# Designing a minibinder against S23 ribosomal protein

Our target was the S23 ribosomal protein from the Terrabacteria group.

Target sequence: MNNKFLLANEIKNFILSLDSILINYPKKDIIIKKRIINTSFELLELVYLANNKIDNKENIKYECLSKISMIDFYFEYSYKKNYISLKNLNTYIFNLTKINKMLHGWINNEL

Starting binder: MTKEERLEKLKEELEEKQEEHEEIDERIEELLEEFEELLEEEDDDDDDDDDDDEEIEEVKKKVNEELREFERAFVTIEQLRDAIEAVEQ

Folding the sequences together gives this model.
């Protein structure tokens, strides 16, 4: 019964890793870096919001999937622009795969 | 066919798909362990980096394939739950 805690913890760890990944963004694309950071915090906030048993809990879970999709796009964009290394992209893919799998389990009430 | 027979069939399909979803989950966990090991080897600065790159790309491909199957099973489970709810109405 600690799966919600595990999901939030993985998202926190991902957020904490962003400072080391998002170092080399030019000013013209700084908005992409900011979007990655903000969307990641919004994902964590949505998880906490759902855990507090407020109305629209099920819709919140699907909003989390949308946030993951946007983060994935921002990382693909960043890699194609050479703002992040292949090593950092691989680390991101590993961490986000874990989060995505946990989120699908949480939505199915398997957590 | 009766309402009860339709519900039983749908619940059996749901259970089967849930089991498939769990099997895919286990395969993804195994792939993630392999992926993590490969990522750690890169940090140890081995001069034979070309072999590591090919192994990483292969594991990434397998993870993507399994995650896609995982998500398809997830959608099917949601559809079966909706169908069961509609019949129970």
């Amino acid at each position: 019964m600690n799966n919600k805690f595990l999901l939030a913890n993985e998202i926190k760890n991902f957020i904490l890793s962003l400072d080391s990944i998002l170092i080399n963004y030019p000013k013209k694309d700084i908005i992409i870096k900011k979007r990655i950071i903000n969307t990641s915090f919004e994902l964590l906030e949505l998880v906490y919001l759902a855990n507090n048993k407020i109305d629209n809990k099920e819709n919140i879970k699907y909003e989390c999937l949308s946030k993951i999709s946007m983060i994935d796009f921002y990382f693909e964009y960043s890699y194609k622009k050479n703002y992040i290394s292949l090593k950092n992209l691989n680390t991101y893919i590993f961490n986000l795969t874990k989060i995505n799998k946990m989120l699908h389990g949480w939505i199915n009430n398997e957590l | 066919m009766t309402k009860e027979e339709r519900l039983e069939k749908l619940k059996e399909e749901l259970e089967e798909k849930q089991e498939e979803h769990e099997e895919i989950d286990e395969r993804i966990e195994e792939l993630l362990e392999e992926f993590e090991e490969l990522l750690e080897e890169e940090d140890d600065d081995d001069d034979d980096d070309d072999d590591d790159d090919e192994e990483i790309e292969e594991v990434k491909k397998k993870v993507n394939e399994e995650l896609r199957e995982f998500e398809r099973a997830f959608v099917t489970i949601e559809q079966l739950r909706d169908a069961i709810e509609a019949v129970e109405q």

Every structure and outcome here came from computation, and none was measured in an assay.

## Along the binder's two helices

We began with D25L and F35K. On the binder's first helix, Asp25 had formed a salt bridge with target Lys101, while Phe35 lay against target Asn90, Ile93 and Phe94. The predicted binding call was a loss, so the starting binder remained our template, the best design so far. No reliable pose emerged. A charge on that largely hydrophobic patch may have been costly, though the salt bridge was removed too.

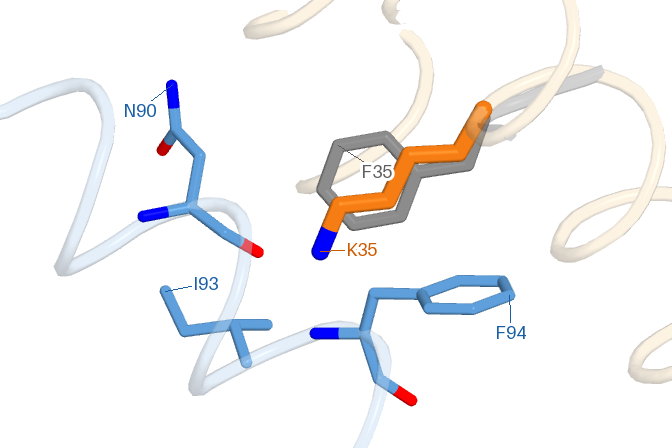
F35K overlaid on the earlier pose, with the old side chain gray, the new one orange, and target Asn90, Ile93 and Phe94 blue. Only one of the repeated predictions is pictured each time, with dashes for its possible hydrogen bonds; a bond that most other predictions lack is treated as absent in the text.

On the second helix came L67E and F70E. Binder Leu67 had grazed target Thr97 and Asn100, and binder Phe70 had rested on target Lys101 and His104. Predicted affinity fell below the template's. The binder could not be placed with confidence, perhaps because glutamates were poor substitutes for nonpolar packing, even near a lysine.

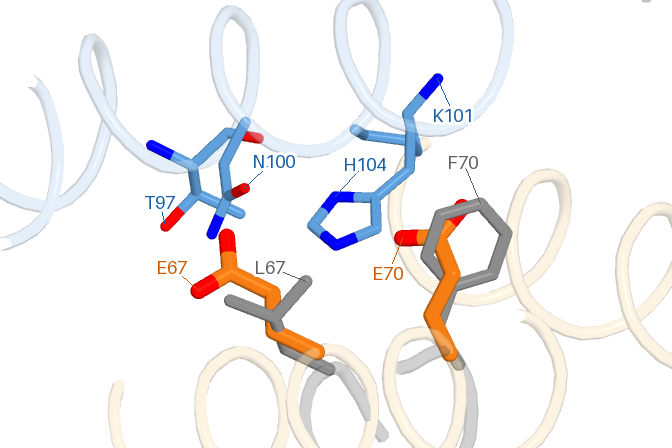
L67E and F70E overlaid on the earlier pose, with target Thr97, Asn100, Lys101 and His104.

Next, I56S changed an isoleucine that only brushed target Asn90. This design's modelled binding was weaker than the template's, and its pose uncertain. So faint a contact did not explain the result.

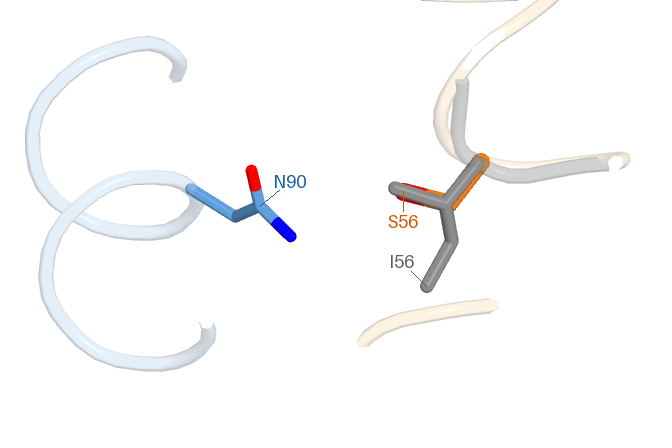
I56S overlaid on the earlier pose, beside target Asn90.

F35W and E78N changed the ring on target Asn90, Ile93 and Phe94 and a glutamate hydrogen-bonded to target Tyr62. The computed call was a loss, with no dependable pose. Tryptophan may have been too bulky, or asparagine too short.

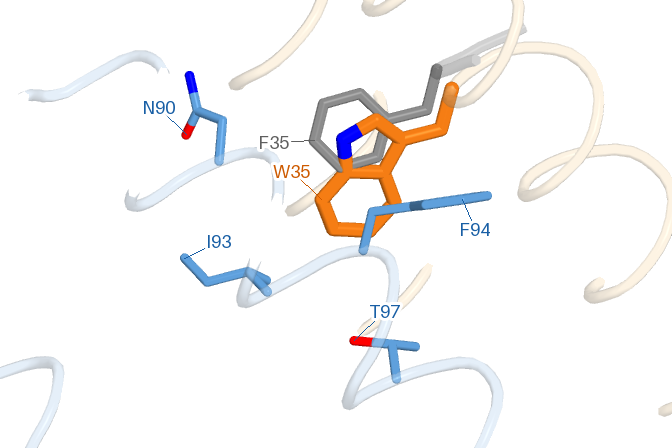
F35W with target Asn90, Ile93, Phe94 and Thr97.

## Around target Leu86, Ile93 and Phe94

E57Y replaced a glutamate that scarcely reached target Leu86. Affinity was predicted to diminish relative to the template. The pose was unresolved, and the old contact offered no clear reason.

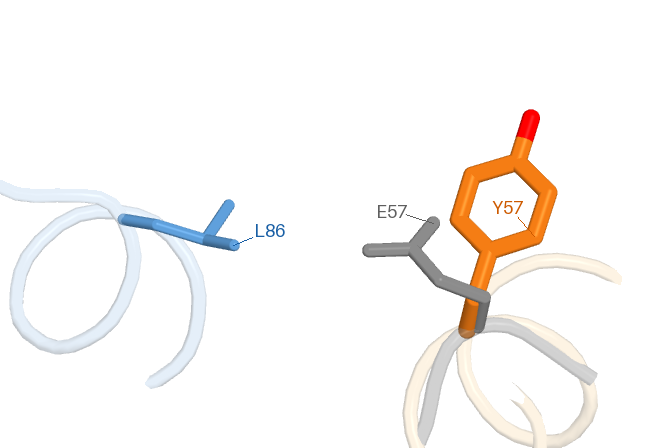
E57Y overlaid on the earlier pose, beside target Leu86.

N64R altered an asparagine that had no consistent partner on the target. Here the modelled binding was stronger, and this design became the template. Binder Arg64 formed a salt bridge with target Asp72 and leaned on target Ile93. Arginine's length probably let it carry a positive charge to an acid beyond asparagine's reach, while its stem supplied packing.

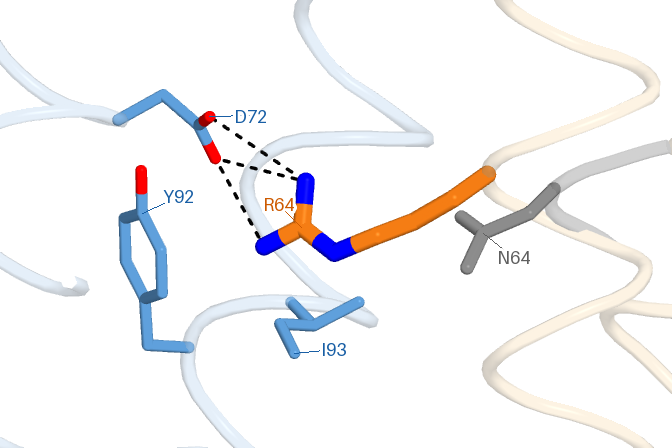
N64R with target Asp72, Tyr92 and Ile93.

F35Y and F70H exchanged two binder rings, the first lying on target Asn90, Ile93 and Phe94, the second on target Lys101 and His104. The predicted call was a large loss. No trustworthy pose remained. Both replacements were aromatic but more polar, suggesting that at least one site needed more than just a ring.

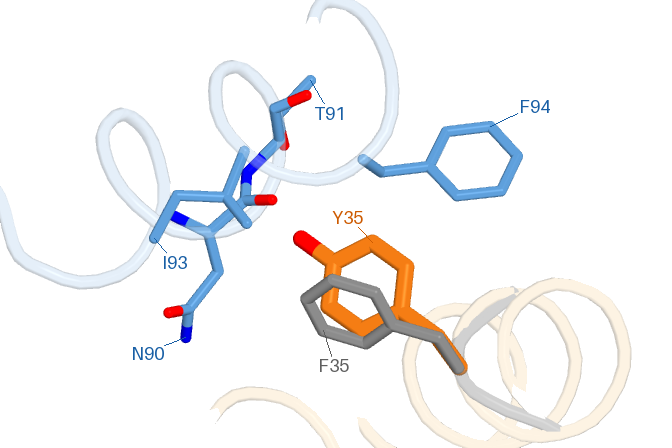
F35Y overlaid on the earlier pose, with target Asn90, Thr91, Ile93 and Phe94.

## The target helix from Asn90 to Asn108

I56F came with F74A. Binder Ile56 had skimmed target Asn90, whereas binder Phe74 had nestled among target Leu65, His104, Ile107 and Asn108. Expected affinity dropped against the template, and the placement was uncertain. Alanine presumably gave up packing, though added bulk at binder position 56 could also have mattered.

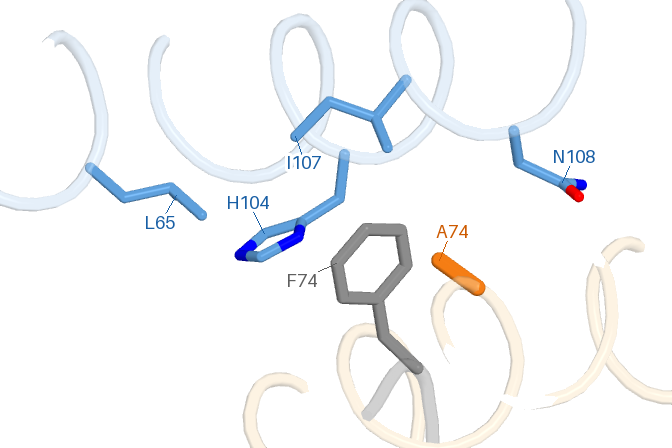
F74A with target Leu65, His104, Ile107 and Asn108.

E36D and F74L shortened a glutamate lying against target Phe94 and put leucine in place of that same nestled ring. Binding was computed to be far weaker than the template's. Without a credible pose, we could only suspect that one or both shorter side chains fitted poorly.

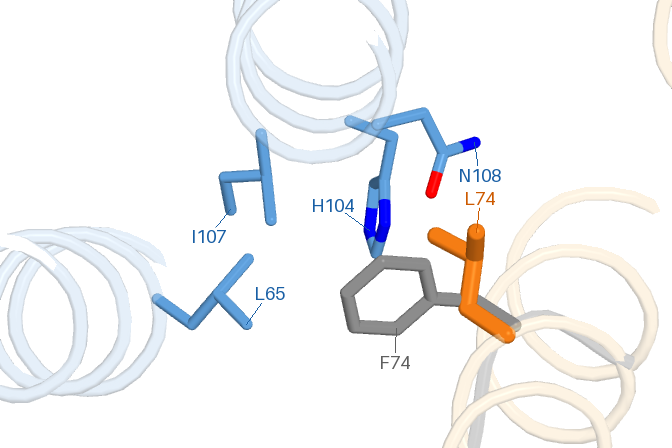
F74L overlaid on the earlier pose, with target Leu65, His104, Ile107 and Asn108.

K60V removed a lysine that hydrogen-bonded to target Asn90 and lay along target Ile93. The binding call was a large predicted loss, with no settled pose. Short, branched valine has no side-chain hydrogen bond donor and suits helices less well, so it probably could not do either of lysine's jobs.

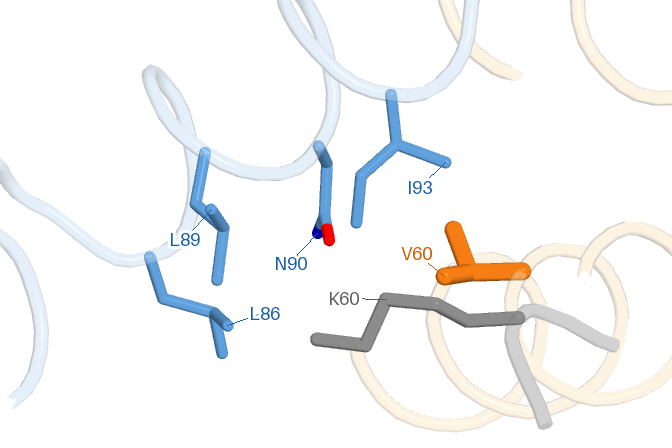
K60V with target Leu86, Leu89, Asn90 and Ile93.

## The binder's first helix and its neighbours

E19A changed a glutamate with no lasting target contact. Predicted affinity stayed about level, and the template was kept. Alanine found no partner either, consistent with a position outside the interface.

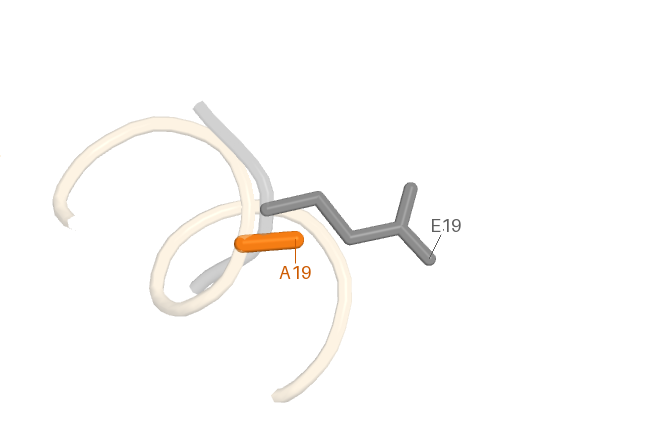
E19A, with no target residue near enough to be drawn.

Then came E29D and L67F. Binder Glu29 had packed against target Lys101 and formed a salt bridge with it, and binder Leu67 by now sat on target Thr97 and Asn100. This design's modelled binding was far stronger, and both mutations entered the template. Binder Asp29 kept the salt bridge, while binder Phe67 spread across target Thr97, Asn100, Lys101 and His104. Meanwhile, binder Val63 left target Thr97, and binder Glu71 lost its hydrogen bond to target Asn100. The broader ring plausibly outweighed those losses, but neither mutation was tested alone.

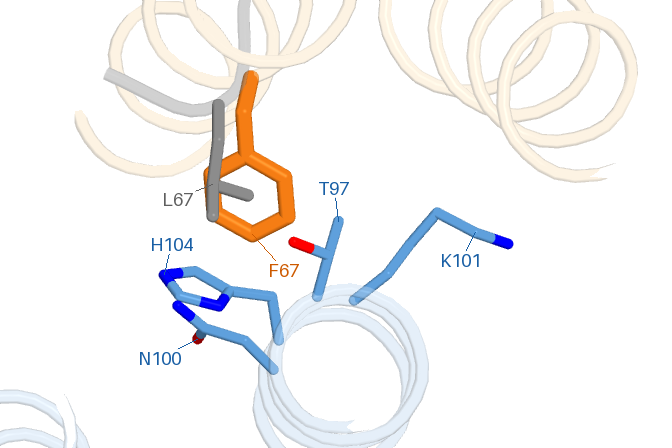
L67F with target Thr97, Asn100, Lys101 and His104.

E36F and L39Q changed residues that both touched target Phe94, with the leucine also meeting target Asn90. The computed call was a heavy loss. No pose was convincing. Glutamine may have weakened the nonpolar cover of target Phe94, or the new ring may have crowded it.

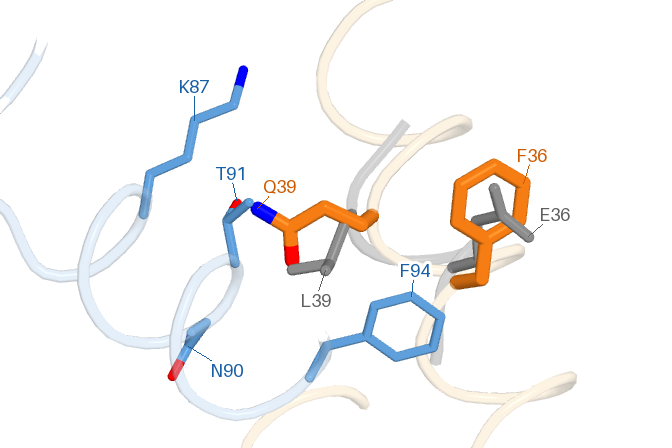
L39Q and E36F with target Lys87, Asn90, Thr91 and Phe94.

H21E and F35H replaced a histidine just reaching target Asn108 and the ring on target Asn90, Ile93 and Phe94. Predicted affinity fell far below the template's. The binder adopted a different pose, in which neither new residue held a steady contact. Every design replacing binder Phe35 had fared worse, suggesting an anchoring role, although each carried a second mutation.

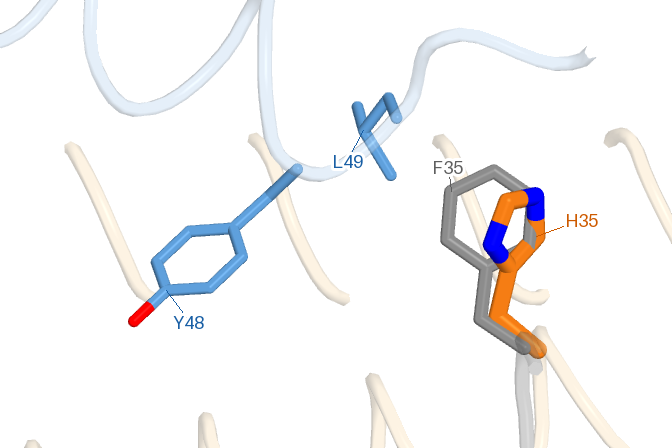
F35H with target Tyr48 and Leu49, the old binder overlaid on the new pose.

## Around target Asn100, His104 and Asn108

D25Q and F74Q changed a salt-bridge partner of target Lys101 and the ring among target Leu65, His104, Ile107 and Asn108. Modelled binding was on par with the template, which stayed in place. Binder Gln25 still lay against target Lys101, and binder Gln74 against target His104 and Asn108. Binder His21 and Asp29 gained packing on target Asn108 and Lys101, respectively, which may have compensated. In this setting, neither the old salt bridge nor the ring appeared essential.

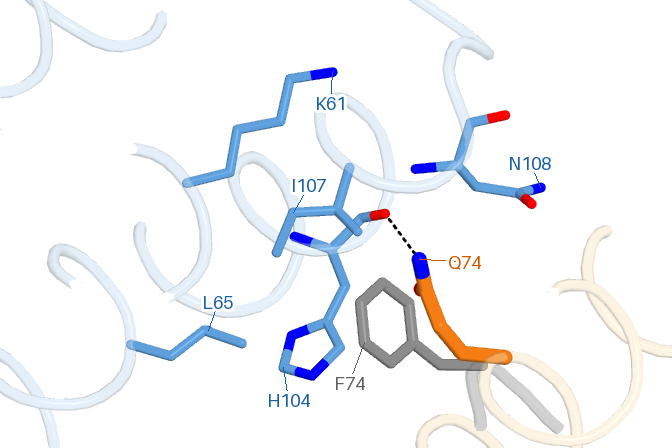
F74Q with target Lys61, Leu65, His104, Ile107 and Asn108.

R64T and E71R followed. In this template, binder Arg64 only grazed target Ile93, and binder Glu71 rested on target His104. The predicted call was a large loss. Binder Thr64 had no stable contact, Arg71 hardly reached target Asn100, and binder Phe67 slipped off target Thr97, although binder His21 gained a hydrogen bond to target Asn108. Losing the arginine that had helped earlier may have contributed, as may the charge reversal.

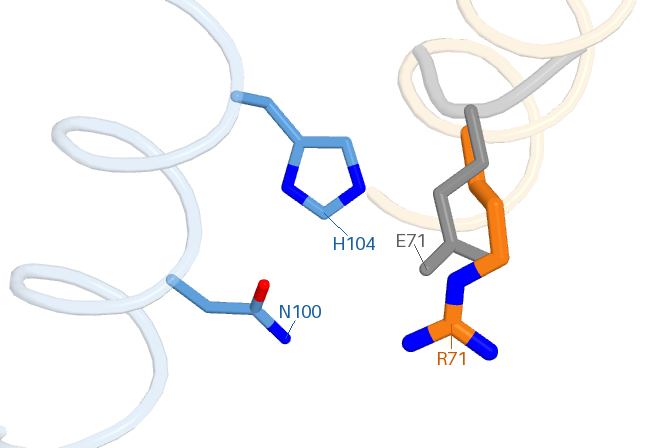
E71R with target Asn100 and His104.

E78Q neutralized a glutamate that now made only glancing contact with target Tyr62, Ile107 and Asn108. Computed affinity improved, making this the template. Binder Gln78 and His21 both gained hydrogen bonds to target Asn108. The amide likely helped by keeping glutamate's reach while being able to donate hydrogen bonds as well as accept them.

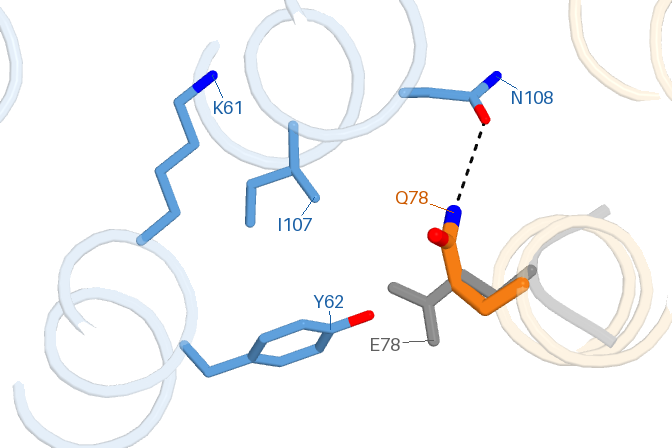
E78Q with target Lys61, Tyr62, Ile107 and Asn108.

L39V and F74Y changed a leucine on target Asn90 and Phe94 and the ring touching target Tyr62, Leu65, His104, Ile107 and Asn108. This design was expected to bind far more weakly than the template. Its pose was unreliable. Valine may have fallen short, or the tyrosine hydroxyl may have lacked room.

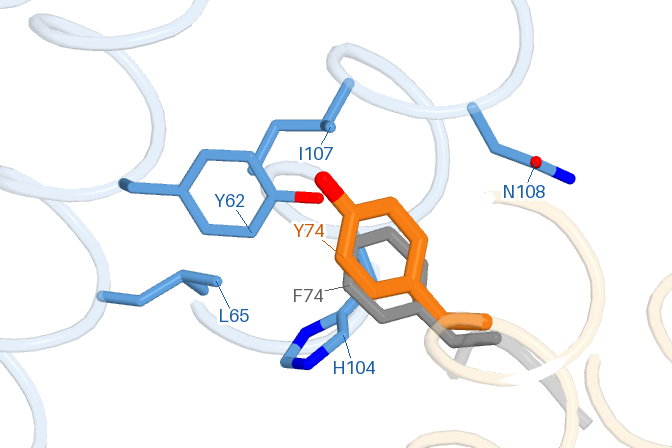
F74Y overlaid on the earlier pose, with target Tyr62, Leu65, His104, Ile107 and Asn108.

D25G and E71Q replaced the aspartate paired with target Lys101 and the glutamate resting on target His104. The predicted binding call was a gain, and both were kept. Binder Gln71 hydrogen-bonded to target Asn100 and His104, while binder His21 traded its bond to target Asn108 for bonding and packing with target His104. Binder Gly25 only brushed target Lys101, on which binder Asp29 gained packing and binder Ile28 lost it. Binder Leu39 also left target Phe94. The new bonds around target His104 may have driven the gain, though the two mutations could not be separated.

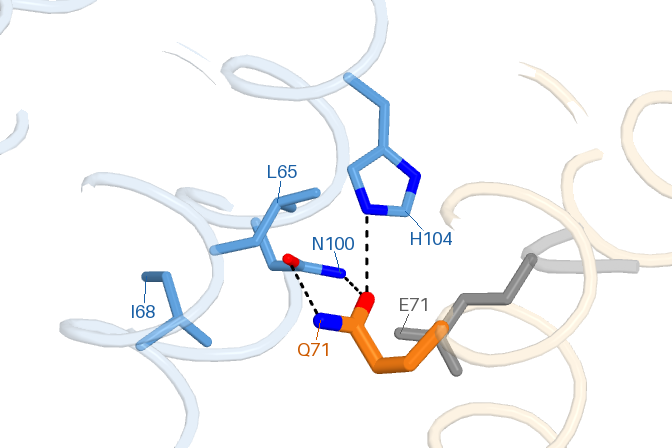
E71Q with target Leu65, Ile68, Asn100 and His104.

## The whole interface

That last design was the best overall, carrying D25G, E29D, N64R, L67F, E71Q and E78Q. It was predicted to bind far better than the start, with a confidently modelled interface.

Final binder: MTKEERLEKLKEELEEKQEEHEEIGERIDELLEEFEELLEEEDDDDDDDDDDDEEIEEVKKKVREEFREFQRAFVTIQQLRDAIEAVEQ

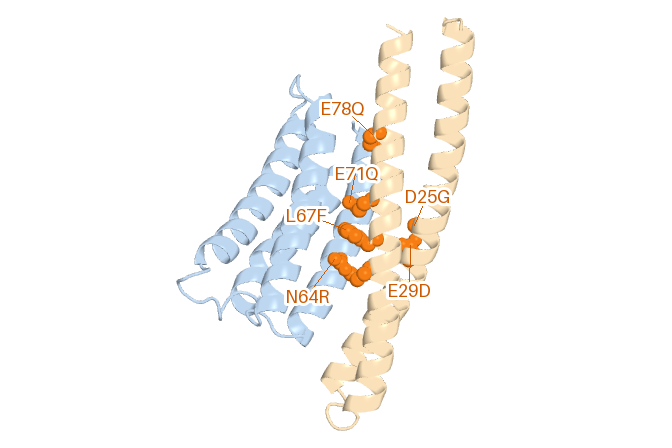
The final complex, with the target pale blue, the binder pale orange, and side chains differing from the start as orange spheres.

So what did this target want? The predictions favored a nonpolar core: binder Phe35 and Leu32 around target Phe94, binder Phe67 over target Thr97 and Asn100, and binder Phe70 and Phe74 beside target His104. Around it they favored charged side chains within reach of a partner, with binder Lys60 meeting target Asn90, binder Arg64 meeting target Asp72, and an acid at binder position 29 meeting target Lys101. Near target Asn100, His104 and Asn108, they favored neutral glutamines at binder positions 71 and 78, with the cleaner evidence at 78.

The predictions argued against valine at binder position 60, serine at 56 and tyrosine at 57. Judging only from paired mutations, they also discouraged replacing binder Phe35 or Phe70, disturbing binder Glu36 or Leu39, and putting alanine, leucine or tyrosine at binder position 74, where glutamine was the only substitute seen without a predicted loss.